# Reading a nanobody interface with Prp

The target is the bacterial ribosomal processing cysteine protease Prp.

Target sequence: MIDIQFQSEGSNIMSVTITGHADAGPYGYDIVCSAVSALSIGTVNSLSEIAEIHLDVNSAEESGGYLKFTIPTDITQKQMETSQILLKSLQLSLNSIEEEYSEYVNINSL

Starting nanobody, numbered sequentially along the chain: QVQLQESGGGLVQPGGSLRLSCAASGSLFLIYIMGWYRQTPGNQRELVATIRSSGRTEYADSLKGRFTISRENAENTVYLQMNSLKPEDTAIYYCKYYTEFLGIEVLAYWGQGTQVTVSS

Predicted complex (target, then binder):
């Protein structure tokens, strides 16, 4: 099971937490791992490169099954707007994956 | 984009030492793995050593004890110290920069390679 949590302040997504296991699983689990890892790492890179923010990123490198990234509060309005577009794009994509692969993905929004 | 600049290869006698370096520049990731791979003609690239952004290292079993990977965080540079070199270590050594999550390699970049030749 891959667990995904979006944490918001008002209408702004402020952090994303993704947990799962890095070991090989059923074929459907491995497909979801490929999609989730590409989307989440791609979004972290896009936030840093396109929104030009200094993300707070935490990972469990030993297991490879935990990623959390947090949007800093001391950024410009333009940086926040760009960040929210990227994060909402991530959320839309992950929701679509959950719809198809609900036995492998669970998404919560707080 | 990530760009990798390798250096430190060359010709060395058996039993000698070399130190390879790889400098990463460009749009660097916050979480990354850097590593060294080597390749002989007609064969696939094989793992030599990796180092994570946390400093954790891994080595190919056959090379453990002779090769040491290390990192200098402020310069985004990794080093491969190669000691007790043997003719079988002759290869092109490539630097690799990537990330991994849920067992999946993401956004991999490779250097141009540096030749190491061990012969008398």

All structures and effects on binding here are a model's predictions, presumably reasonable ones, and none has been measured.

## Leu102 and the surrounding loops

What happens when the nanobody gets leucine in place of Ile31, glutamate in place of Ser53, glutamine in place of Leu102 and isoleucine in place of Leu107? Ile31 touches target Val57, while Ser53 and Leu107 only graze Prp. Leu102 nestles against target Gly20, Cys33 and Val36, with a backbone hydrogen bond to Gly64. Predicted affinity falls sharply, and the model cannot place the nanobody reliably. A polar group in Leu102's largely nonpolar site is one possible cause among several.

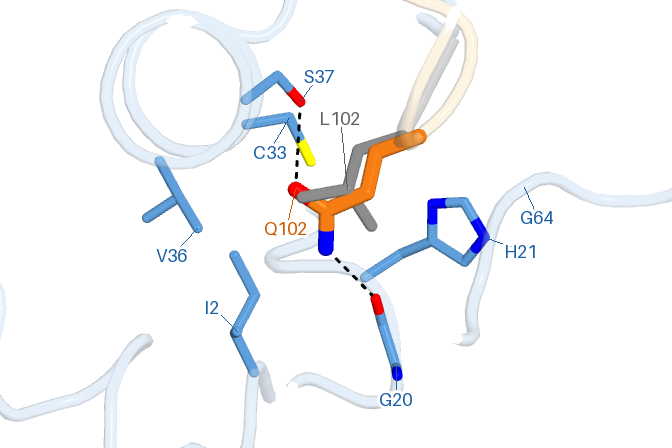
Glutamine in place of Leu102 near target Gly20, Cys33 and Val36, with the old side chain gray, the new one orange and the target's residues blue. Each close-up shows one of several predicted models, with close polar atoms joined by dashes; some don't hold up in repeat predictions, and the text doesn't count them.

How does the starting design take phenylalanine in place of Leu30, which rests on target Leu55, with glycine in place of Leu102? This round is also predicted to be strongly deleterious, again without a trustworthy binding pose. Glycine removes the side chain that met Prp's Cys33 and Val36, though the phenylalanine may share the blame.

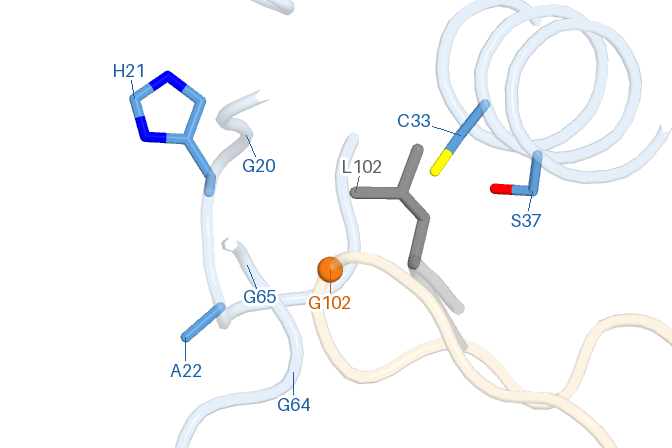
Glycine in place of Leu102, with target Gly20, Cys33 and Gly64.

## The Glu61 loop and nearby hydrophobic surfaces

What about glycine in place of Ser54 and serine in place of Thr99? Ser54 hydrogen-bonds to target Glu61, and Thr99 leans on target Ile41. The pair is predicted to be beneficial and becomes the parent, the design that further mutations build on. Gly54 bonds to Glu61 through its backbone, and Ser99 hardly reaches Ile41. Elsewhere, the nanobody's Leu30 picks up target Val44, and its Phe101 gains a backbone hydrogen bond to target Ser37. Smaller residues may let the loops settle better, but neither can be credited alone.

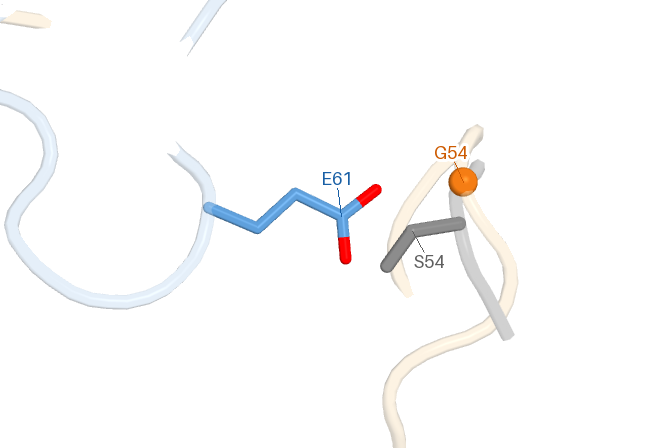
Glycine in place of Ser54, beside target Glu61.

What follows from proline in place of Arg56 and tryptophan in place of Phe101? Arg56 lies against target Glu61 and Glu62, while Phe101 is surrounded by target Ile18, Ser37, Ile41, Leu67 and the stretch from Gly64 to Tyr66. Predicted affinity drops steeply, and no dependable pose emerges. Tryptophan may be too large for that pocket, or proline may distort CDR2.

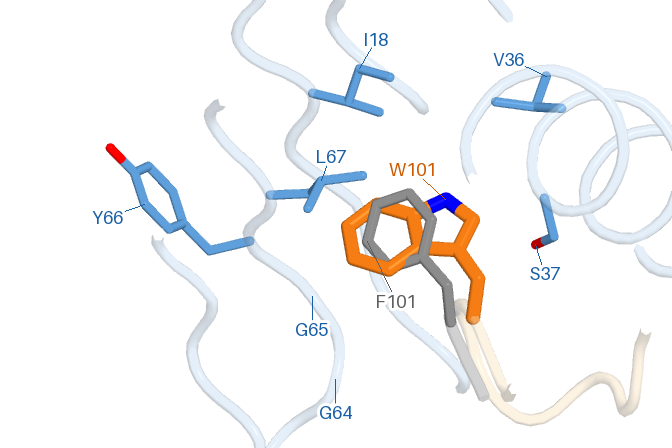
Tryptophan in place of Phe101, among target Ile18, Ser37, Tyr66 and Leu67.

How does phenylalanine in place of Leu30 fare alongside serine in place of Gly54? In the parent, Leu30 covers target Val44, Ser48 and Leu55, and Gly54 bonds to target Glu61. The round is predicted to be deleterious. Phe30 moves to Prp's Ile41, Val57 and Leu67, and the nanobody's Ile31 loses target Val57. Ser54 bonds to target Glu62, while the nanobody's Arg52 and Arg56 slip off Glu61. Both loops seem to shift, and either mutation could be responsible.

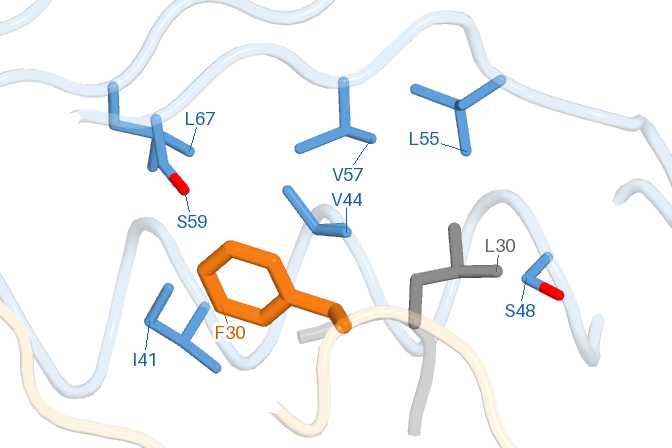
Phenylalanine in place of Leu30, with target Ile41, Val44, Val57 and Leu67.

## CDR3 along the helical face

Does phenylalanine in place of Val106, which sits on target Ser37 and Ile41, change the picture? Predicted affinity falls. The ring keeps both contacts and adds target Ala38, but the nanobody's Arg52 loses target Glu61. Extra bulk here may nudge the whole nanobody out of position.

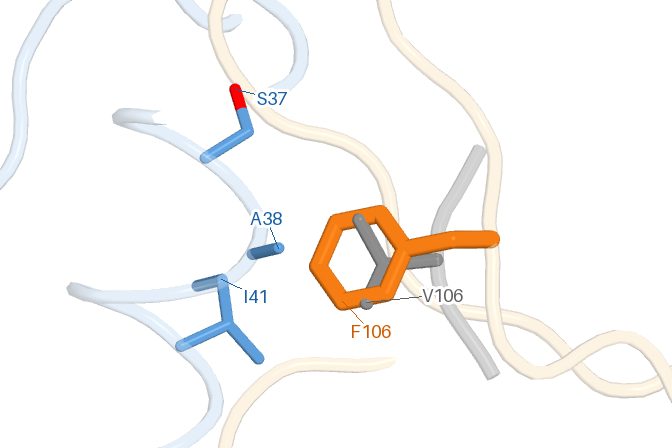
Phenylalanine in place of Val106, against target Ser37, Ala38 and Ile41.

What does serine do in place of Ile104, which spans target Cys33, Ser34 and Ser37? The mutation is predicted to be neutral, so the parent stays. Ser104 concentrates on Ser34, hydrogen-bonding to its side chain and backbone. At this partly polar spot, those bonds plausibly make up for the lost packing.

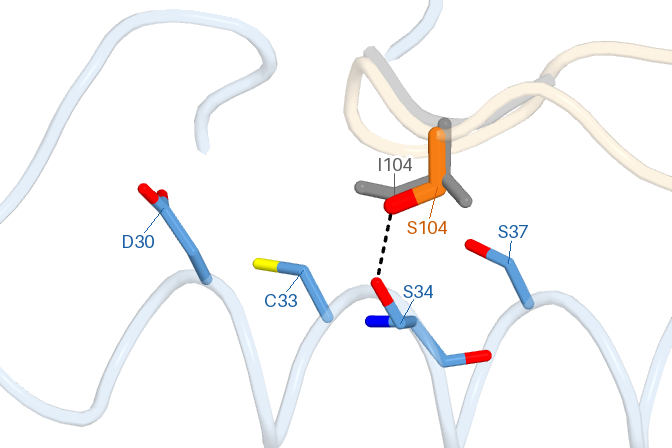
Serine in place of Ile104, near target Cys33, Ser34 and Ser37.

And phenylalanine in place of Leu107, which only brushes target Asn45? Predicted affinity rises, and this design is the new parent. The ring lies over Prp's Ala38, Ile41 and Gly42. Alanine and glycine leave a shallow patch on a helix, which a flat aromatic side chain can probably cover where leucine falls short.

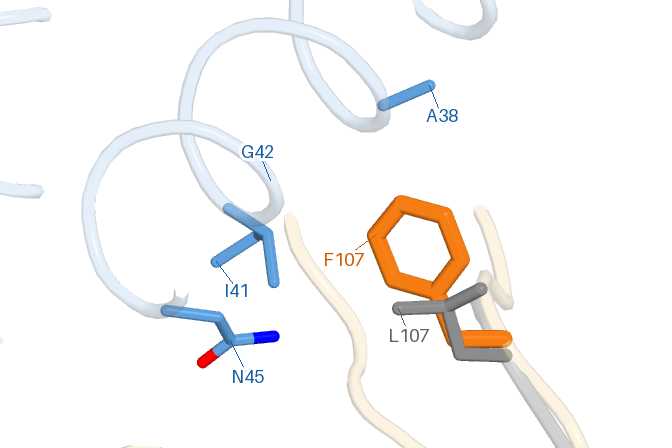
Phenylalanine in place of Leu107, over target Ala38, Ile41 and Gly42.

What comes of proline in place of Ser99, at the fringe of target Ile41, with leucine in place of Phe107, on that shallow patch? The combination is predicted to be highly deleterious. Pro99 reaches Ile41, but Leu107 makes no lasting contact, and the nanobody's Leu30 loses target Ser48 and Leu55. Giving up the ring likely accounts for some of the loss, and proline may also bend CDR3 unfavorably.

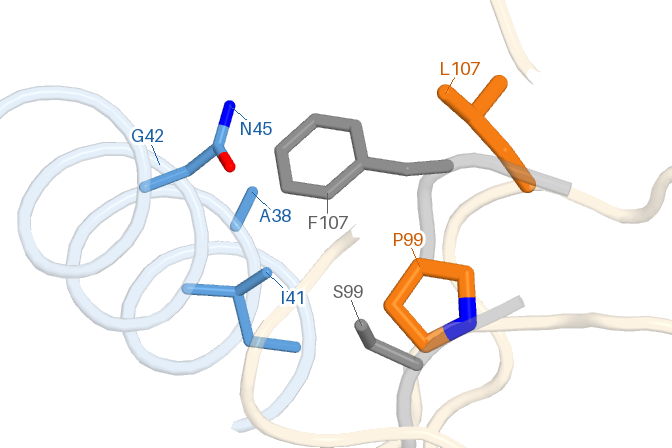
Leucine in place of Phe107 and proline in place of Ser99, with target Ala38, Ile41 and Gly42.

## The CDR3 tip and its partners in CDR1 and CDR2

How does the parent respond to methionine in place of Leu30 and glycine in place of Leu102? Leu30 touches target Val44, Ser48 and Leu55, while Leu102 now meets target Ile2 as well as its earlier partners. Predicted affinity falls a long way. Met30 keeps only Val44, and Gly102 makes a backbone bond to target Ala22 instead of Gly64. The nanobody's Phe101 loses target Ile41, and its Ile104 and Val106 lose target Ser37. This suggests that CDR3 slides without the leucine to anchor it, though methionine may contribute.

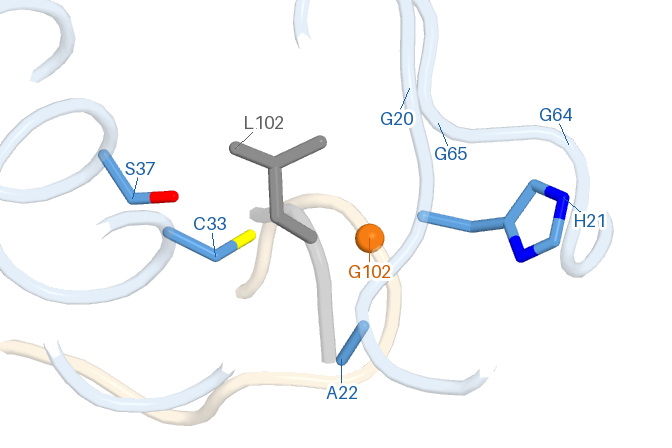
Glycine in place of Leu102, near target Ala22, Cys33 and Gly64.

What about tryptophan in place of Leu28, which has no stable partner on Prp, and phenylalanine in place of Ser99, which skims target Ile41? A large fall in affinity is predicted. Trp28 just reaches target Asn45 and Glu49. Phe99 contacts Ile41 while the nanobody's Phe101 loses it, so the new ring may crowd its neighbor. The nanobody's Arg56 gains a salt bridge to target Glu61, but its Gly54 no longer bonds there.

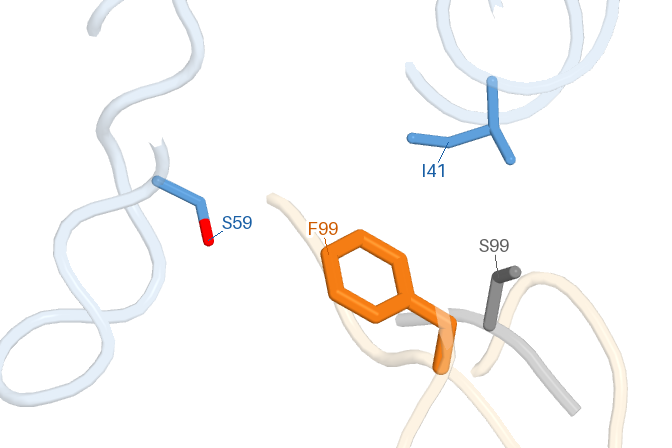
Phenylalanine in place of Ser99, with target Ile41 and Ser59.

What is the effect of tyrosine in place of Gly54, the backbone partner of target Glu61, with glutamine in place of Leu102, which is lodged against target Cys33 and Val36? Together they are predicted to be severely deleterious. Tyr54 touches Glu61 without the hydrogen bond. Gln102 keeps target Ile2, Cys33 and the Gly64 bond, loses Val36, and adds hydrogen bonds to target Ser37 and the Gly20 backbone. These may not repay the cost of taking an amide out of water, although the tyrosine could also be at fault.

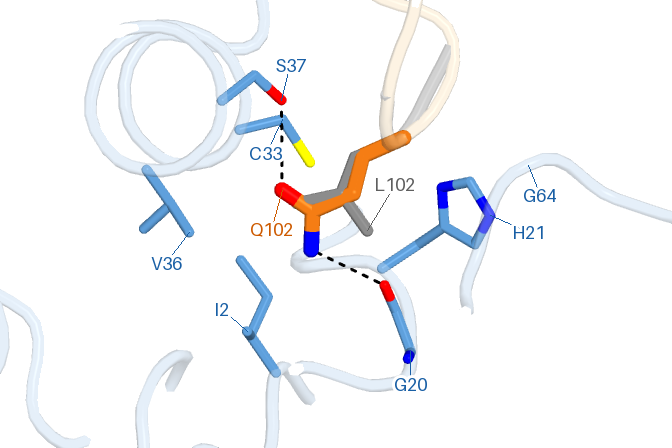
Glutamine in place of Leu102, among target Ile2, Gly20, Cys33 and Ser37.

Does leucine in place of Ile31, which contacts target Val57, matter on its own? Predicted affinity holds steady, and the parent is kept. Leu31 meets the same valine, so either hydrophobic shape seems to serve. This mutation probably did not drive the first round's result.

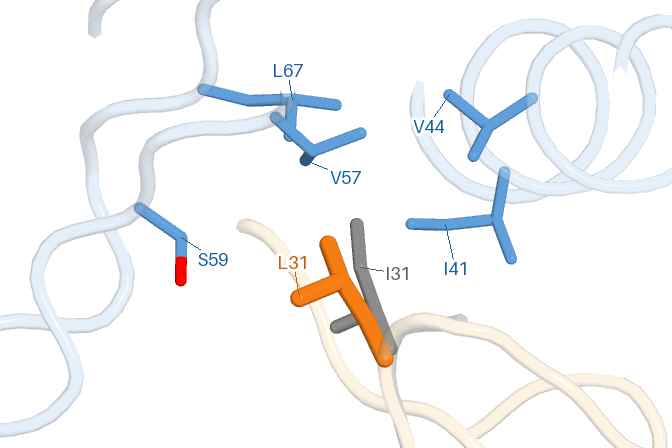
Leucine in place of Ile31, beside target Val57.

What happens with phenylalanine in place of Ser27, isoleucine in place of Leu30, threonine in place of Arg52 and aspartate in place of Phe101? On Prp, Ser27 grazes Glu49, Leu30 covers Val44, Ser48 and Leu55, Arg52 touches Glu61, and Phe101 fills the pocket by Ile18. Predicted affinity plunges. Phe27 meets target Asn45 and Glu49, Ile30 trades Leu55 for a backbone bond to Asn45, and Thr52 loses touch with Prp. Asp101 hydrogen-bonds to target Ser40 but leaves Ile18 and Tyr66. A charge in this hydrophobic pocket is the likeliest cause, though it is not tested alone.

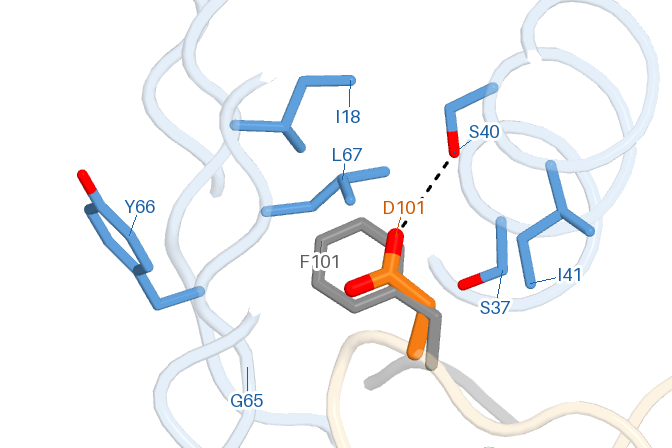
Aspartate in place of Phe101, with target Ile18, Ser40, Ile41 and Leu67.

## The helical face and the edges of the site

How does valine do in place of Ile104, on target Cys33, Ser34 and Ser37? It is predicted to be neutral and is not carried forward. Val104 keeps the same partners, so isoleucine's extra carbon apparently adds little.

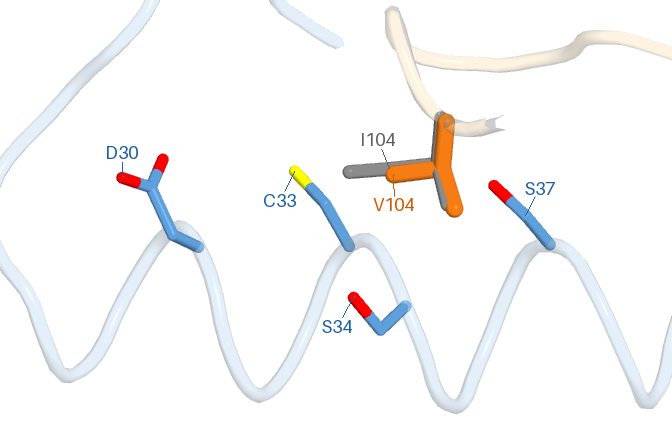
Valine in place of Ile104, against target Cys33, Ser34 and Ser37.

What about valine in place of Leu30, threonine in place of Arg56, asparagine in place of Glu58 and proline in place of Ala108? Leu30 rests on target Val44, Ser48 and Leu55, and Arg56 on target Glu61 and Glu62. Glu58 and Ala108 make no consistent contact with Prp. The set is predicted to be beneficial and becomes the parent. Val30 touches target Val44 and Val57, with a backbone hydrogen bond to target Asn45, and Thr56 hydrogen-bonds to Glu61. Asn58 and Pro108 stay off the target. The new bonds may help, as may removing a negative charge near an acidic loop, but the contributions cannot be separated.

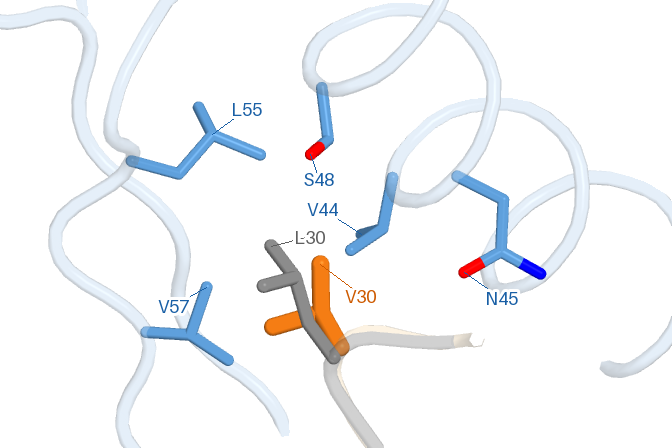
Valine in place of Leu30, with target Val44, Asn45 and Val57.

What does tyrosine do in place of Val106, which now lies on target Ser37, Ala38 and Ile41? Predicted affinity falls heavily. Tyr106 keeps those contacts and hydrogen-bonds to Prp's Ser37 and the backbones of Ser34 and Ala38. However, the nanobody's Phe101 loses its bond to Ser37, its Leu102 loses target Ile2, and its Phe29 loses target Asn45. As with phenylalanine, a ring here seems to disturb more than it adds.

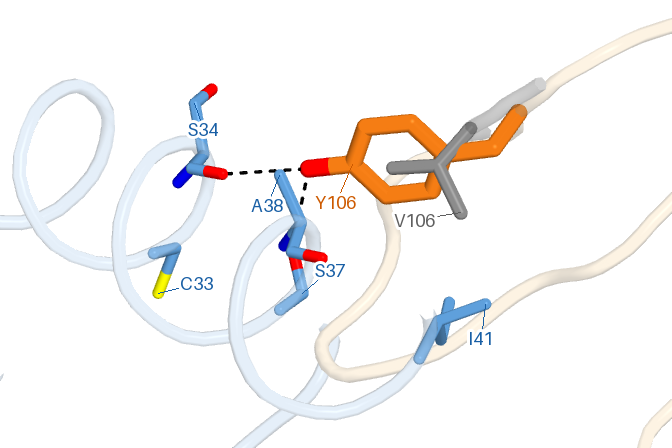
Tyrosine in place of Val106, along target Ser34, Ser37, Ala38 and Ile41.

## What Prp wants from a binder

The best design overall carries Val30, Gly54, Thr56, Asn58, Ser99, Phe107 and Pro108. It is predicted to bind far better than the starting nanobody, with a confidently modelled interface.

Its sequence: QVQLQESGGGLVQPGGSLRLSCAASGSLFVIYIMGWYRQTPGNQRELVATIRSGGTTNYADSLKGRFTISRENAENTVYLQMNSLKPEDTAIYYCKYYSEFLGIEVFPYWGQGTQVTVSS

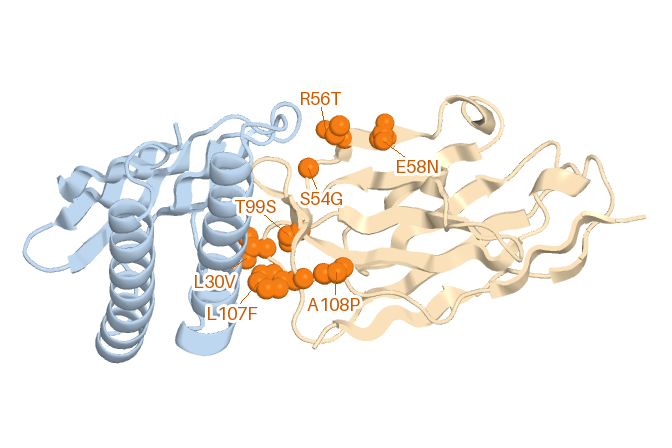
The whole final complex, with Prp pale blue, the nanobody pale orange and side chains that differ from the start as orange spheres.

The predictions favor a hydrophobic CDR3 tip. Phe101 fills the pocket formed by target Ile18, Ile41, Tyr66 and Leu67, while Leu102 lies against target Ile2, Cys33 and Val36 and bonds to the Gly64 backbone. Every round that replaces either is predicted to be much worse, though always with other mutations present.

Along Prp's helical face, the predictions favor phenylalanine at nanobody position 107, the only gain traced to a single mutation, and compact valine at 106. Position 104 accepts isoleucine, valine or serine. In CDR1, modest aliphatic side chains at 30 and 31 suit target Val44 and Val57. In CDR2, Gly54 and Thr56 supply hydrogen bonds to target Glu61, with Arg52 alongside.

The predictions argue against aromatic rings at 106 and, less certainly, against phenylalanine at 30, anything bulky or rigid at 99, tryptophan or aspartate at 101, and glycine or glutamine at 102. New contacts appear to help only when the existing anchors stay seated.